# Side-chain recognition between a minibinder and a bacterial SCP orthologue domain

The target was a bacterial SCP orthologue domain-containing protein from Actinomycetes.

Target sequence: MNGGSIEGQDALAQALSAYRSGEVPERKVEKMAVKYLLSLLTKKAPGKSVEVRIPPYAAVQCVEGVRHTRGTPPNVVETDARTFLGLATGTTAWAEAVADGRVRATGTRADLTGLLPLTTPDGP

Starting minibinder: PSDSEEDREEREEGERAAREYFPDFSDADIEDVGLAFMLDFDRDEILSFLSDFSEDEREEIYEAVREWRAQQ

A model of the two together, with the target as the first chain:
């Protein structure tokens, strides 16, 4: 609970609570939760071979491999904040989200299954 | 489920803004810079995500994003 990014952890909890209540979190809270989780992703899998986009809030590059330099990368994951929070916390399965069109994954390396969930009792 | 039409429209708006501010950038550069407009990148995000752009280009991009967002 304590330690690391306290503000990000609090924002994540607030956003999840809002979703459970059938509400939409404030954009500032949702953005902070997204950026916190993306920071966990880039820490877990540093690199520039996969671009992950969570409009309208943020994008990062991650995963070791052939580096994308400029333009449309060969490996892109795009999803909305609610889906991303579910993936990151383990309440949404990657394969189901892709099949349902909630995640758009382009390219052979655009599969985050091995990195999810990002938030577990044991780490990082 | 997400509203992907709104997200697509925001991506396209970011690229249009990028083309308006940087008409001489290549299409590949516009795709990268358009994300900065769409996602309202701060300086740290520009430094890390647009690291292949020169320092002067990154500063110009940051100022353009701030100016454009202030008008929205």
């Amino acid at each position: 609970m304590n330690g690391g990014s306290i503000e990000g952890q609090d924002a994540l909890a607030q956003a999840l609570s809002a979703y459970r209540s059938g509400e939409v979190p404030e954009r500032k809270v949702e953005k902070m939760a997204v950026k916190y989780l993306l920071s966990l992703l880039t820490k877990k899998a540093p690199g520039k071979s996969v671009e992950v986009r969570i409009p309208p809030y943020a994008a990062v590059q991650c995963v070791e491999g052939v580096r994308h330099t400029r333009g449309t990368p060969p490996n892109v994951v795009e999803t909305d904040a609610r889906t991303f929070l579910g993936l990151a916390t383990g309440t949404t399965a990657w394969a189901e989200a892709v099949a349902d069109g909630r995640v758009r994954a382009t390219g052979t390396r655009a599969d985050l299954t091995g990195l999810l969930p990002l938030t577990t009792p044991d780490g990082p | 489920p997400s509203d992907s039409e709104e997200d697509r429209e925001e991506r396209e708006e970011g690229e249009r803004a990028a083309r308006e501010y940087f008409p001489d950038f290549s299409d590949a550069d516009i795709e990268d810079v358009g994300l900065a407009f769409m996602l309202d990148f701060d300086r740290d995000e520009i430094l890390s995500f647009l690291s292949d752009f020169s320092e002067d280009e990154r500063e110009e991009i940051y100022e353009a994003v701030r100016e454009w967002r202030a008008q929205q």

All structures and changes in binding described here were predicted by computation, not measured.

## 1. F53->A

Binder F53, in a loop, lay against target R70. When F53->A was modeled, the complex was destabilized, and the starting design was retained. The variant could not be placed reliably on the target. Aromatic rings stack well on arginine, and alanine was probably too small to support R70.

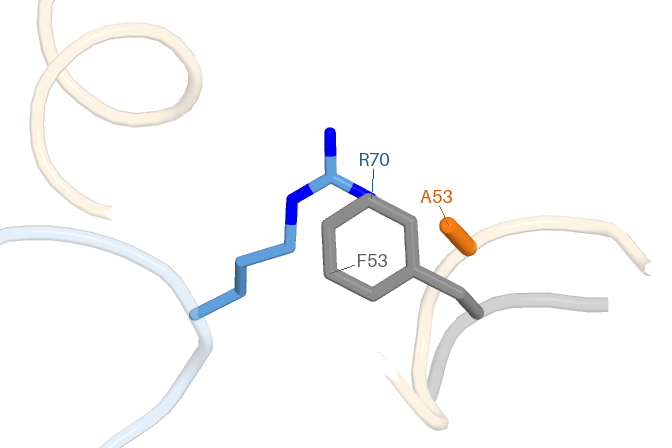
F53->A beside target R70, with the old side chain gray, the new one orange and the target residue blue. Here and below, any dashes link polar atoms that lie close in one sampled model; a bond that most other predictions lack is treated as absent in the text.

## 2. D42->W

The binder's loop residue D42 only grazed target K35. There was reason to expect that D42->W made binding weaker, and it was set aside. No dependable arrangement of the complex emerged, leaving the cause uncertain. A bulky indole may have suited the lysine's surroundings less well than a small acid.

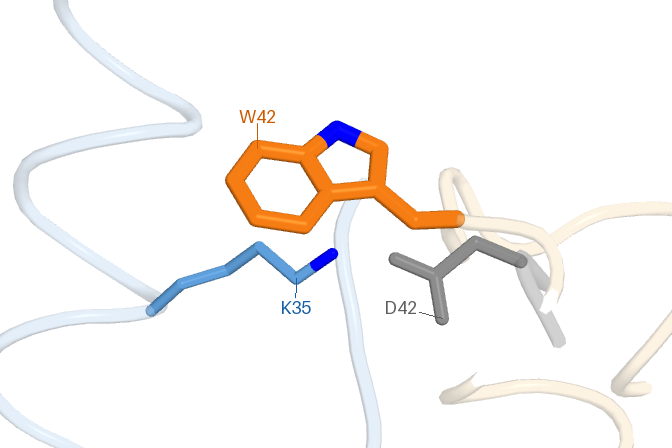
D42->W near target K35, with the variant superimposed on the earlier design's pose.

## 3. D32->K

D32, in binder helix 2, touched target R70 and G71 and hydrogen-bonded to the G71 backbone. Modeled with the target, the D32->K variant seemed to bind about as well as the start, and was not kept. K32 formed a salt bridge with target E51. Binder E31 paired with target R53 but gave up its hydrogen bonding to target T72, and the bonding to G71 was lost too. Gains and losses plausibly canceled.

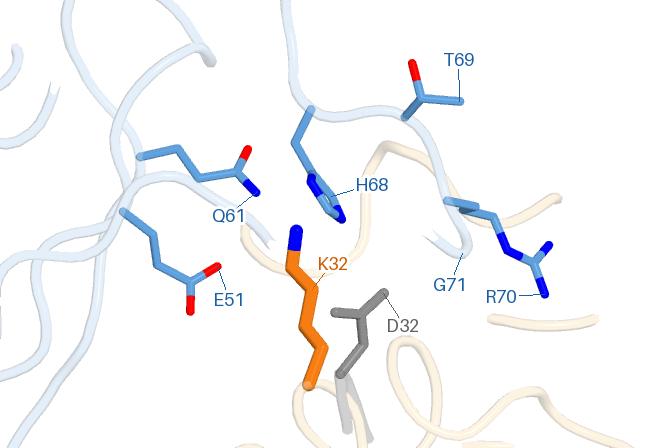
D32->K among target E51, Q61, H68, T69, R70 and G71.

## 4. L39->W

L39, in binder helix 2, covered a largely nonpolar patch formed by target P55, P56, A58 and A59. When L39->W was modeled, the stability of the complex was essentially unaffected, so leucine stayed. Tryptophan reached target R53 but left A59. The patch apparently accommodated the larger side chain without rewarding it.

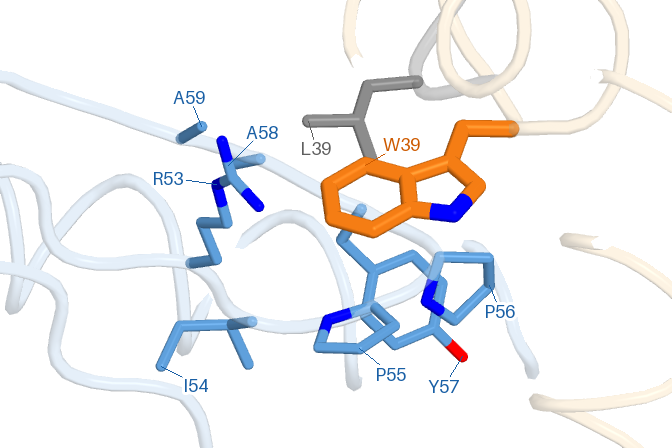
L39->W with the target stretch from R53 to A59.

## 5. S2->K

S2, in the binder's N-terminal loop, made glancing contact with target D80 and R102. S2->K was expected to make binding neither appreciably stronger nor weaker, and was not adopted. The lysine found no lasting partner, suggesting that this position contributed little.

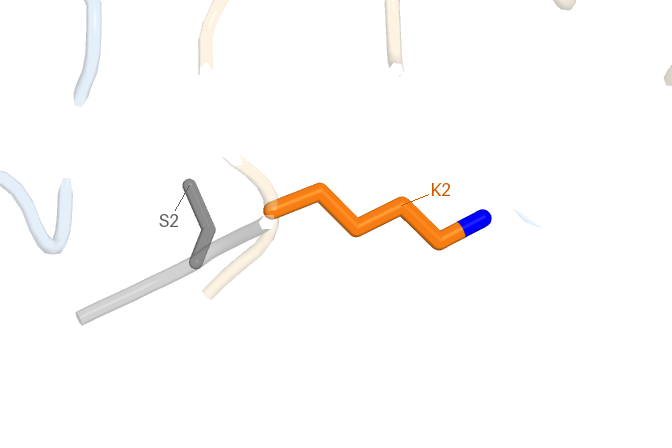
S2->K, with the old binder superimposed on the new pose and no target residue near enough to draw.

## 6. D3->L

D3, in binder helix 1, had no persistent contact with the target. The modeled D3->L variant appeared to be a stronger binder and became the best design so far. Leucine brushed target E78 and R104, while binder A28 lost its backbone hydrogen bond to target G71. Such light contact hardly explained the gain, although removing a negative charge near E78 may have helped.

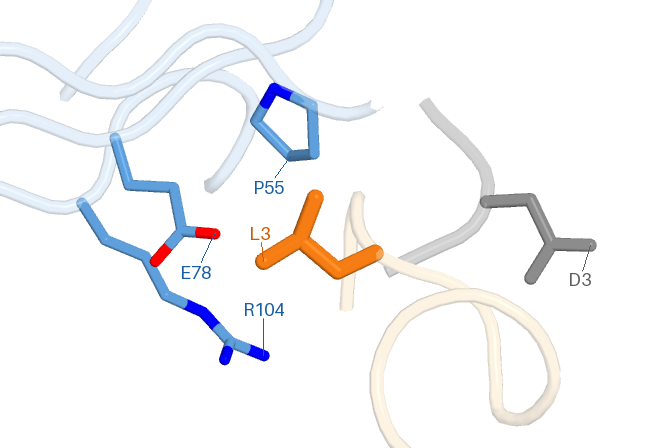
D3->L near target P55, E78 and R104.

## 7. R11->Y

R11, in binder helix 1, formed a salt bridge with target E78. When R11->Y was modeled, the complex was greatly destabilized, and arginine was retained. The variant had no well-defined position on the target. In this design the charge pair was probably an important tether for helix 1, one that a tyrosine alone could not replace.

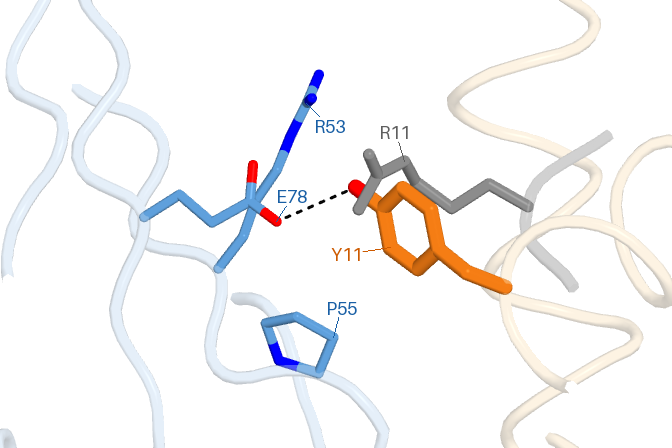
R11->Y beside target R53, P55 and E78.

## 8. E31->D/L39->Y/F41->L/D44->E

In binder helix 2, E31 hydrogen-bonded to target T72, and L39 covered target P55 through A59. The binder's loop residue F41 skimmed target A59, while its D44, in helix 3, had no regular partner. There was reason to expect that E31->D/L39->Y/F41->L/D44->E weakened binding, and the set was dropped.

Y39 covered the same patch and L41 met target A58, but neither D31 nor E44 engaged the target. The binder shifted, losing hydrogen bonds to target K48, R70 and G71. Aspartate may have been too short to hold T72 in this arrangement, though no mutation could be singled out.

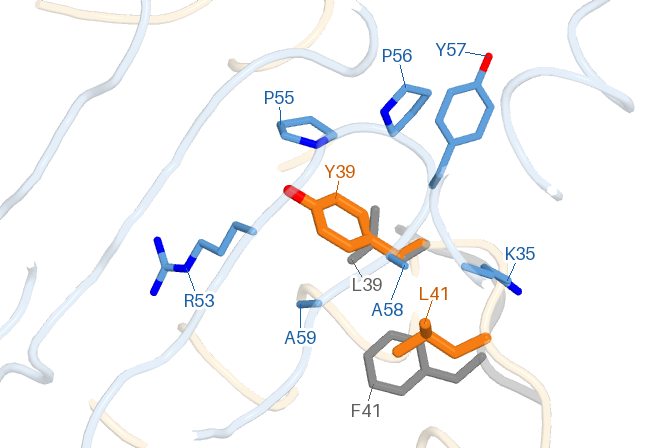
L39->Y and F41->L with target K35, R53 and P55 through A59.

## 9. R11->F/A28->D/L39->N/F53->V

Binder R11 paired with target E78, binder L39 occupied the nonpolar patch, and binder A28 (helix 2) and F53 both leaned on target R70. In the model, the R11->F/A28->D/L39->N/F53->V variant seemed a weaker binder, and it was not carried forward. It gave no trustworthy geometry to inspect. Losing the salt bridge, making position 39 polar and removing the ring at position 53 could each have contributed.

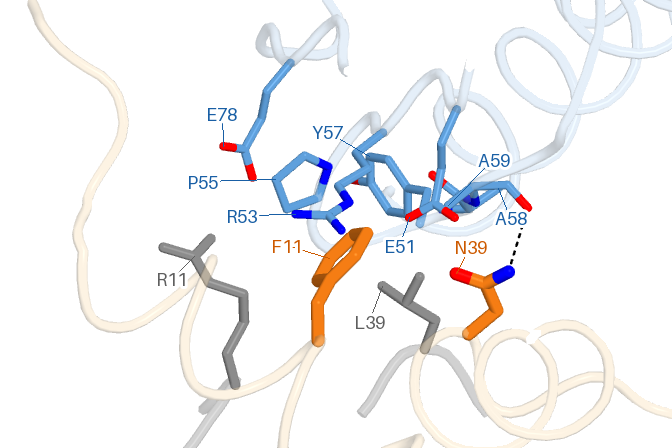
L39->N and R11->F with target E51, R53, P55, Y57, A58, A59 and E78.

## 10. D7->Y/R11->Y/F41->M/F53->W

In binder helix 1, D7 had no settled contact and R11 paired with target E78. In the binder's loops, F41 grazed target A59 and F53 rested on target R70. When D7->Y/R11->Y/F41->M/F53->W was modeled, the complex was greatly stabilized, and these mutations joined L3 in the best design so far.

Y7 lay over target P55 and P56, while Y11 touched P55 and hydrogen-bonded to target E78. Nearby, binder L3 reached target D80, and binder S4 hydrogen-bonded to target E78 and R104. M41 and W53 kept their predecessors' contacts. Tyrosine rings fit well against proline, so a broader footing for helix 1 may explain why R11->Y, damaging alone, was accommodated here. The individual contributions were not separated.

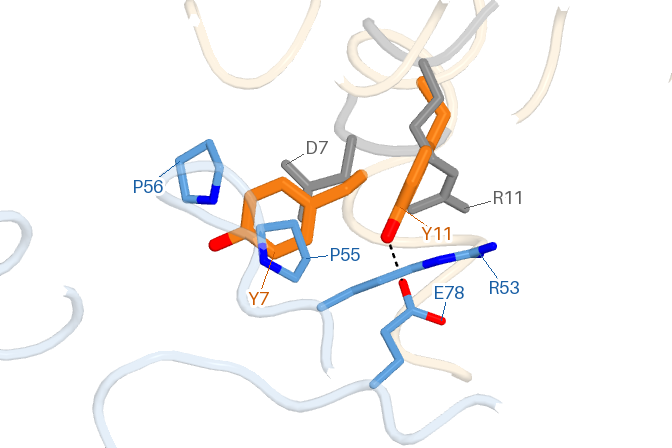
R11->Y and D7->Y with target R53, P55, P56 and E78.

## 11. D32->Q

Binder D32 now sat close to the like charge of target E51. D32->Q was expected to make binding stronger, and this variant became the best design so far. Glutamine hydrogen-bonded to E51 and rested against target G71, probably turning a repulsion into an attraction. Lysine had also engaged E51, in the starting design, but had abandoned G71, which may explain why it brought no gain.

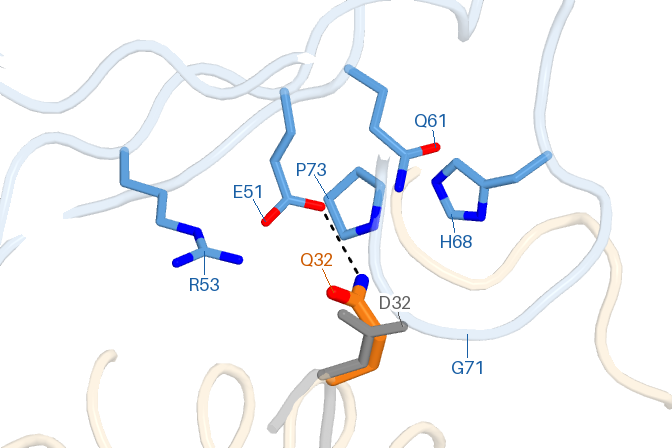
D32->Q among target E51, R53, Q61, H68, G71 and P73.

## 12. L3->D/S4->D/L39->N/E57->N

Binder L3 lay along target E78, T79 and D80, and binder S4 hydrogen-bonded to target R104. The binder's L39 covered target P56 through A59, and its E57, in helix 4, formed a salt bridge with target R70. Modeled in the complex, the L3->D/S4->D/L39->N/E57->N variant appeared to bind more weakly and was discarded.

The binder sat differently, with D3 against target P56 and D4 near the like charge of target E78. N39 touched target A58 and made hydrogen bonds involving backbone atoms with target K35 and A59, while N57 was disengaged. Added acids near E78, a polar residue on the nonpolar patch and the lost salt bridge were all plausible causes.

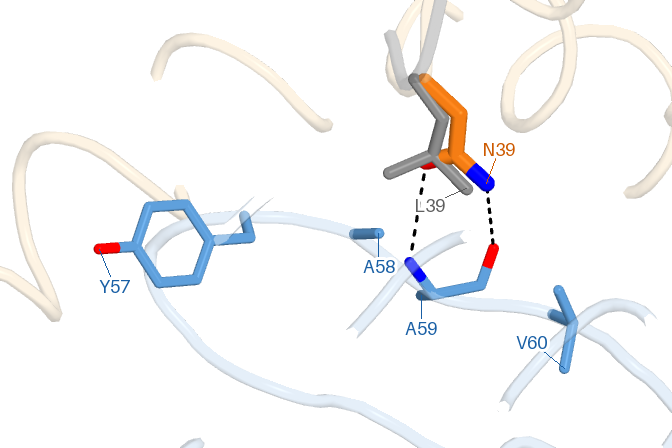
L39->N with target Y57, A58, A59 and V60, the old binder superimposed on the new pose.

## 13. S4->D

S4, in binder helix 1, touched target R104 and hydrogen-bonded to it. When S4->D was modeled alone, the complex was about as stable as before, and serine remained. Aspartate made a salt bridge with R104 but also approached target E78, so attraction and repulsion probably offset each other.

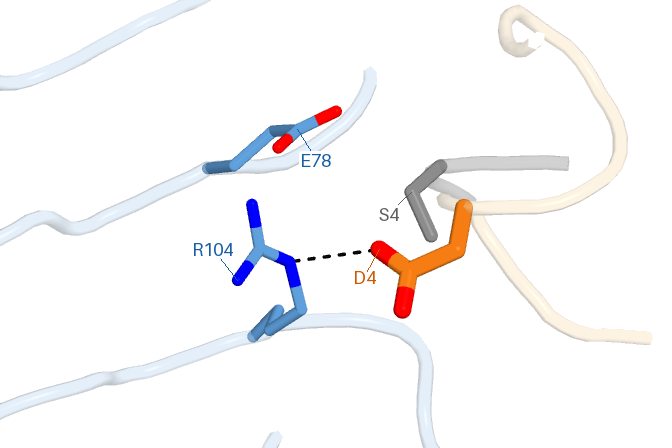
S4->D with target E78 and R104.

## 14. F49->V

F49, in binder helix 3, lay across the target's strand residues E51, A59, V60 and Q61, with a backbone hydrogen bond to Q61. There was reason to expect that F49->V made binding much weaker, so phenylalanine was kept. Valine preserved only the backbone bond, and binder Q32 switched its hydrogen bond from target E51 to the backbone of target G71. The short, branched side chain presumably could not span the surface that the ring had covered.

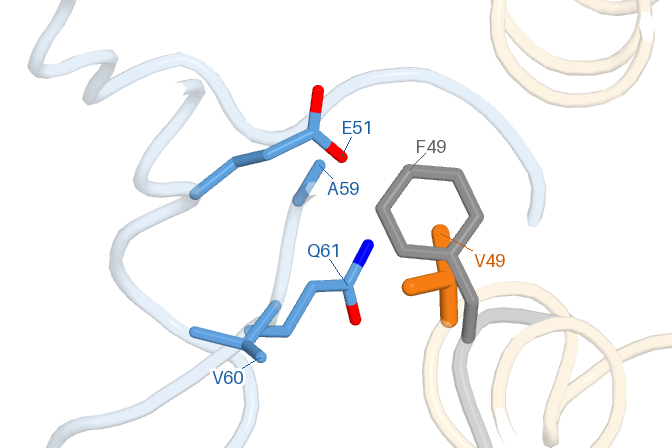
F49->V with target E51, A59, V60 and Q61.

## 15. Y7->L/E31->D/L35->E/E45->A

Binder Y7 covered target P55 and P56. In binder helix 2, E31 hydrogen-bonded to target T72 and L35 leaned on target R53; in helix 3, E45 touched target M1 and paired with target K35. The modeled Y7->L/E31->D/L35->E/E45->A variant seemed a far weaker binder and was rejected.

L7 kept P55 but not P56, and A45 lost hold of the target. D31 and E35 each formed a salt bridge with R53, but E35 also neared target E51, which lost its hydrogen bond to binder Q32. The new charge pairs apparently could not make up for that repulsion, the reduced packing and the missing link to K35, though each mutation's share was unresolved.

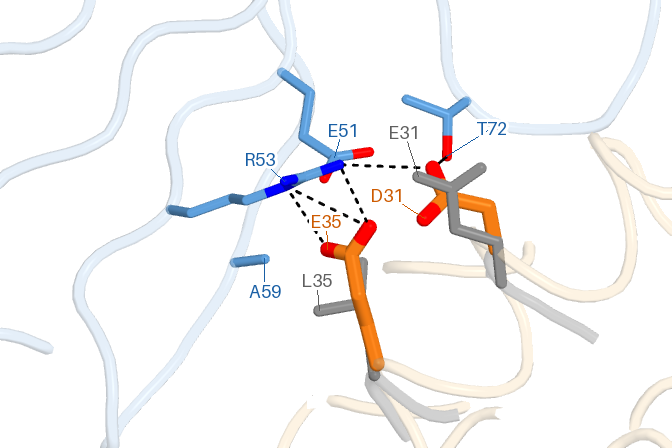
L35->E and E31->D with target E51, R53, A59 and T72.

## 16. W53->H

The binder's loop residue W53 rested against target R70. When W53->H was modeled, the stability of the complex was little changed, and tryptophan was retained. Histidine lay on R70 as well. Together with the alanine result, this suggested that having a flat ring mattered more than its size.

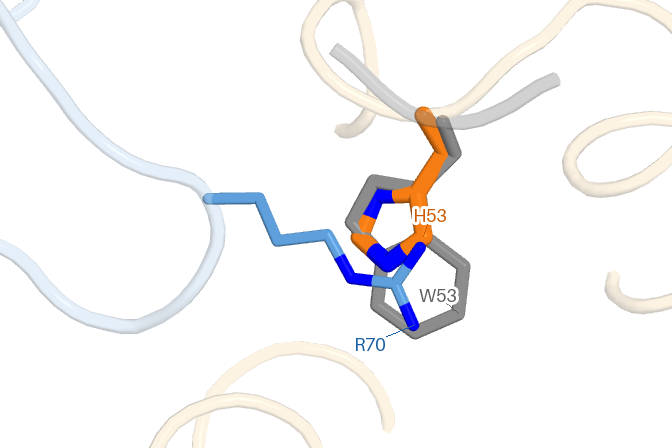
W53->H beside target R70.

## The best design and the target's preferences

Variant 11 was the best overall. It carried D3->L/D7->Y/R11->Y/D32->Q/F41->M/F53->W and was predicted to bind far more strongly than the start, with a confidently modeled interface.

Final sequence: PSLSEEYREEYEEGERAAREYFPDFSDADIEQVGLAFMLDMDRDEILSFLSDWSEDEREEIYEAVREWRAQQ

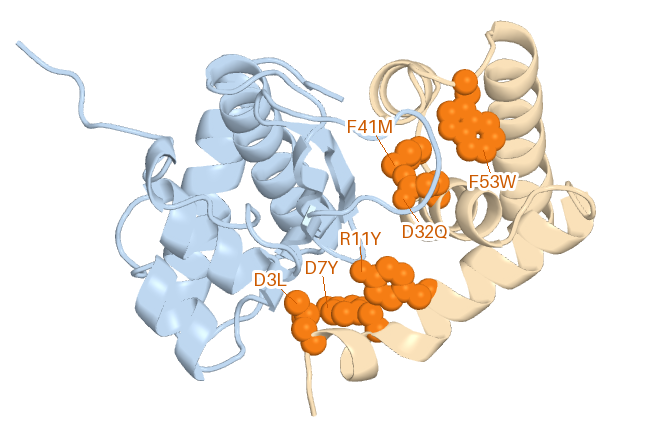
The whole final complex, with the target pale blue, the binder pale orange and the side chains that differ from the start as orange spheres.

The predictions favored aromatic and aliphatic side chains at the main contact sites. The clearest case was phenylalanine at binder position 49, spanning target E51 and A59 through Q61. A ring also suited position 53, against target R70, where histidine served about as well as tryptophan. Leucine sufficed at position 39 on the target's proline and alanine patch, and was preferred to aspartate at position 3. Tyrosines at positions 7 and 11, facing target P55, P56 and E78, were favored as part of a combined change.

Among polar residues, the predictions favored neutral glutamine at binder position 32, beside target E51. The best design also kept binder D29 and E57 paired with target R70, binder E45 with target K35 and binder D52 with target R67, although none of these was tested alone.

The models argued against shrinking binder position 49 or 53 to a small aliphatic residue, placing tryptophan at position 42, and giving up R11 without other support for helix 1. Adding salt bridges brought no predicted benefit when it sacrificed existing contacts or placed an acid beside target E51 or E78.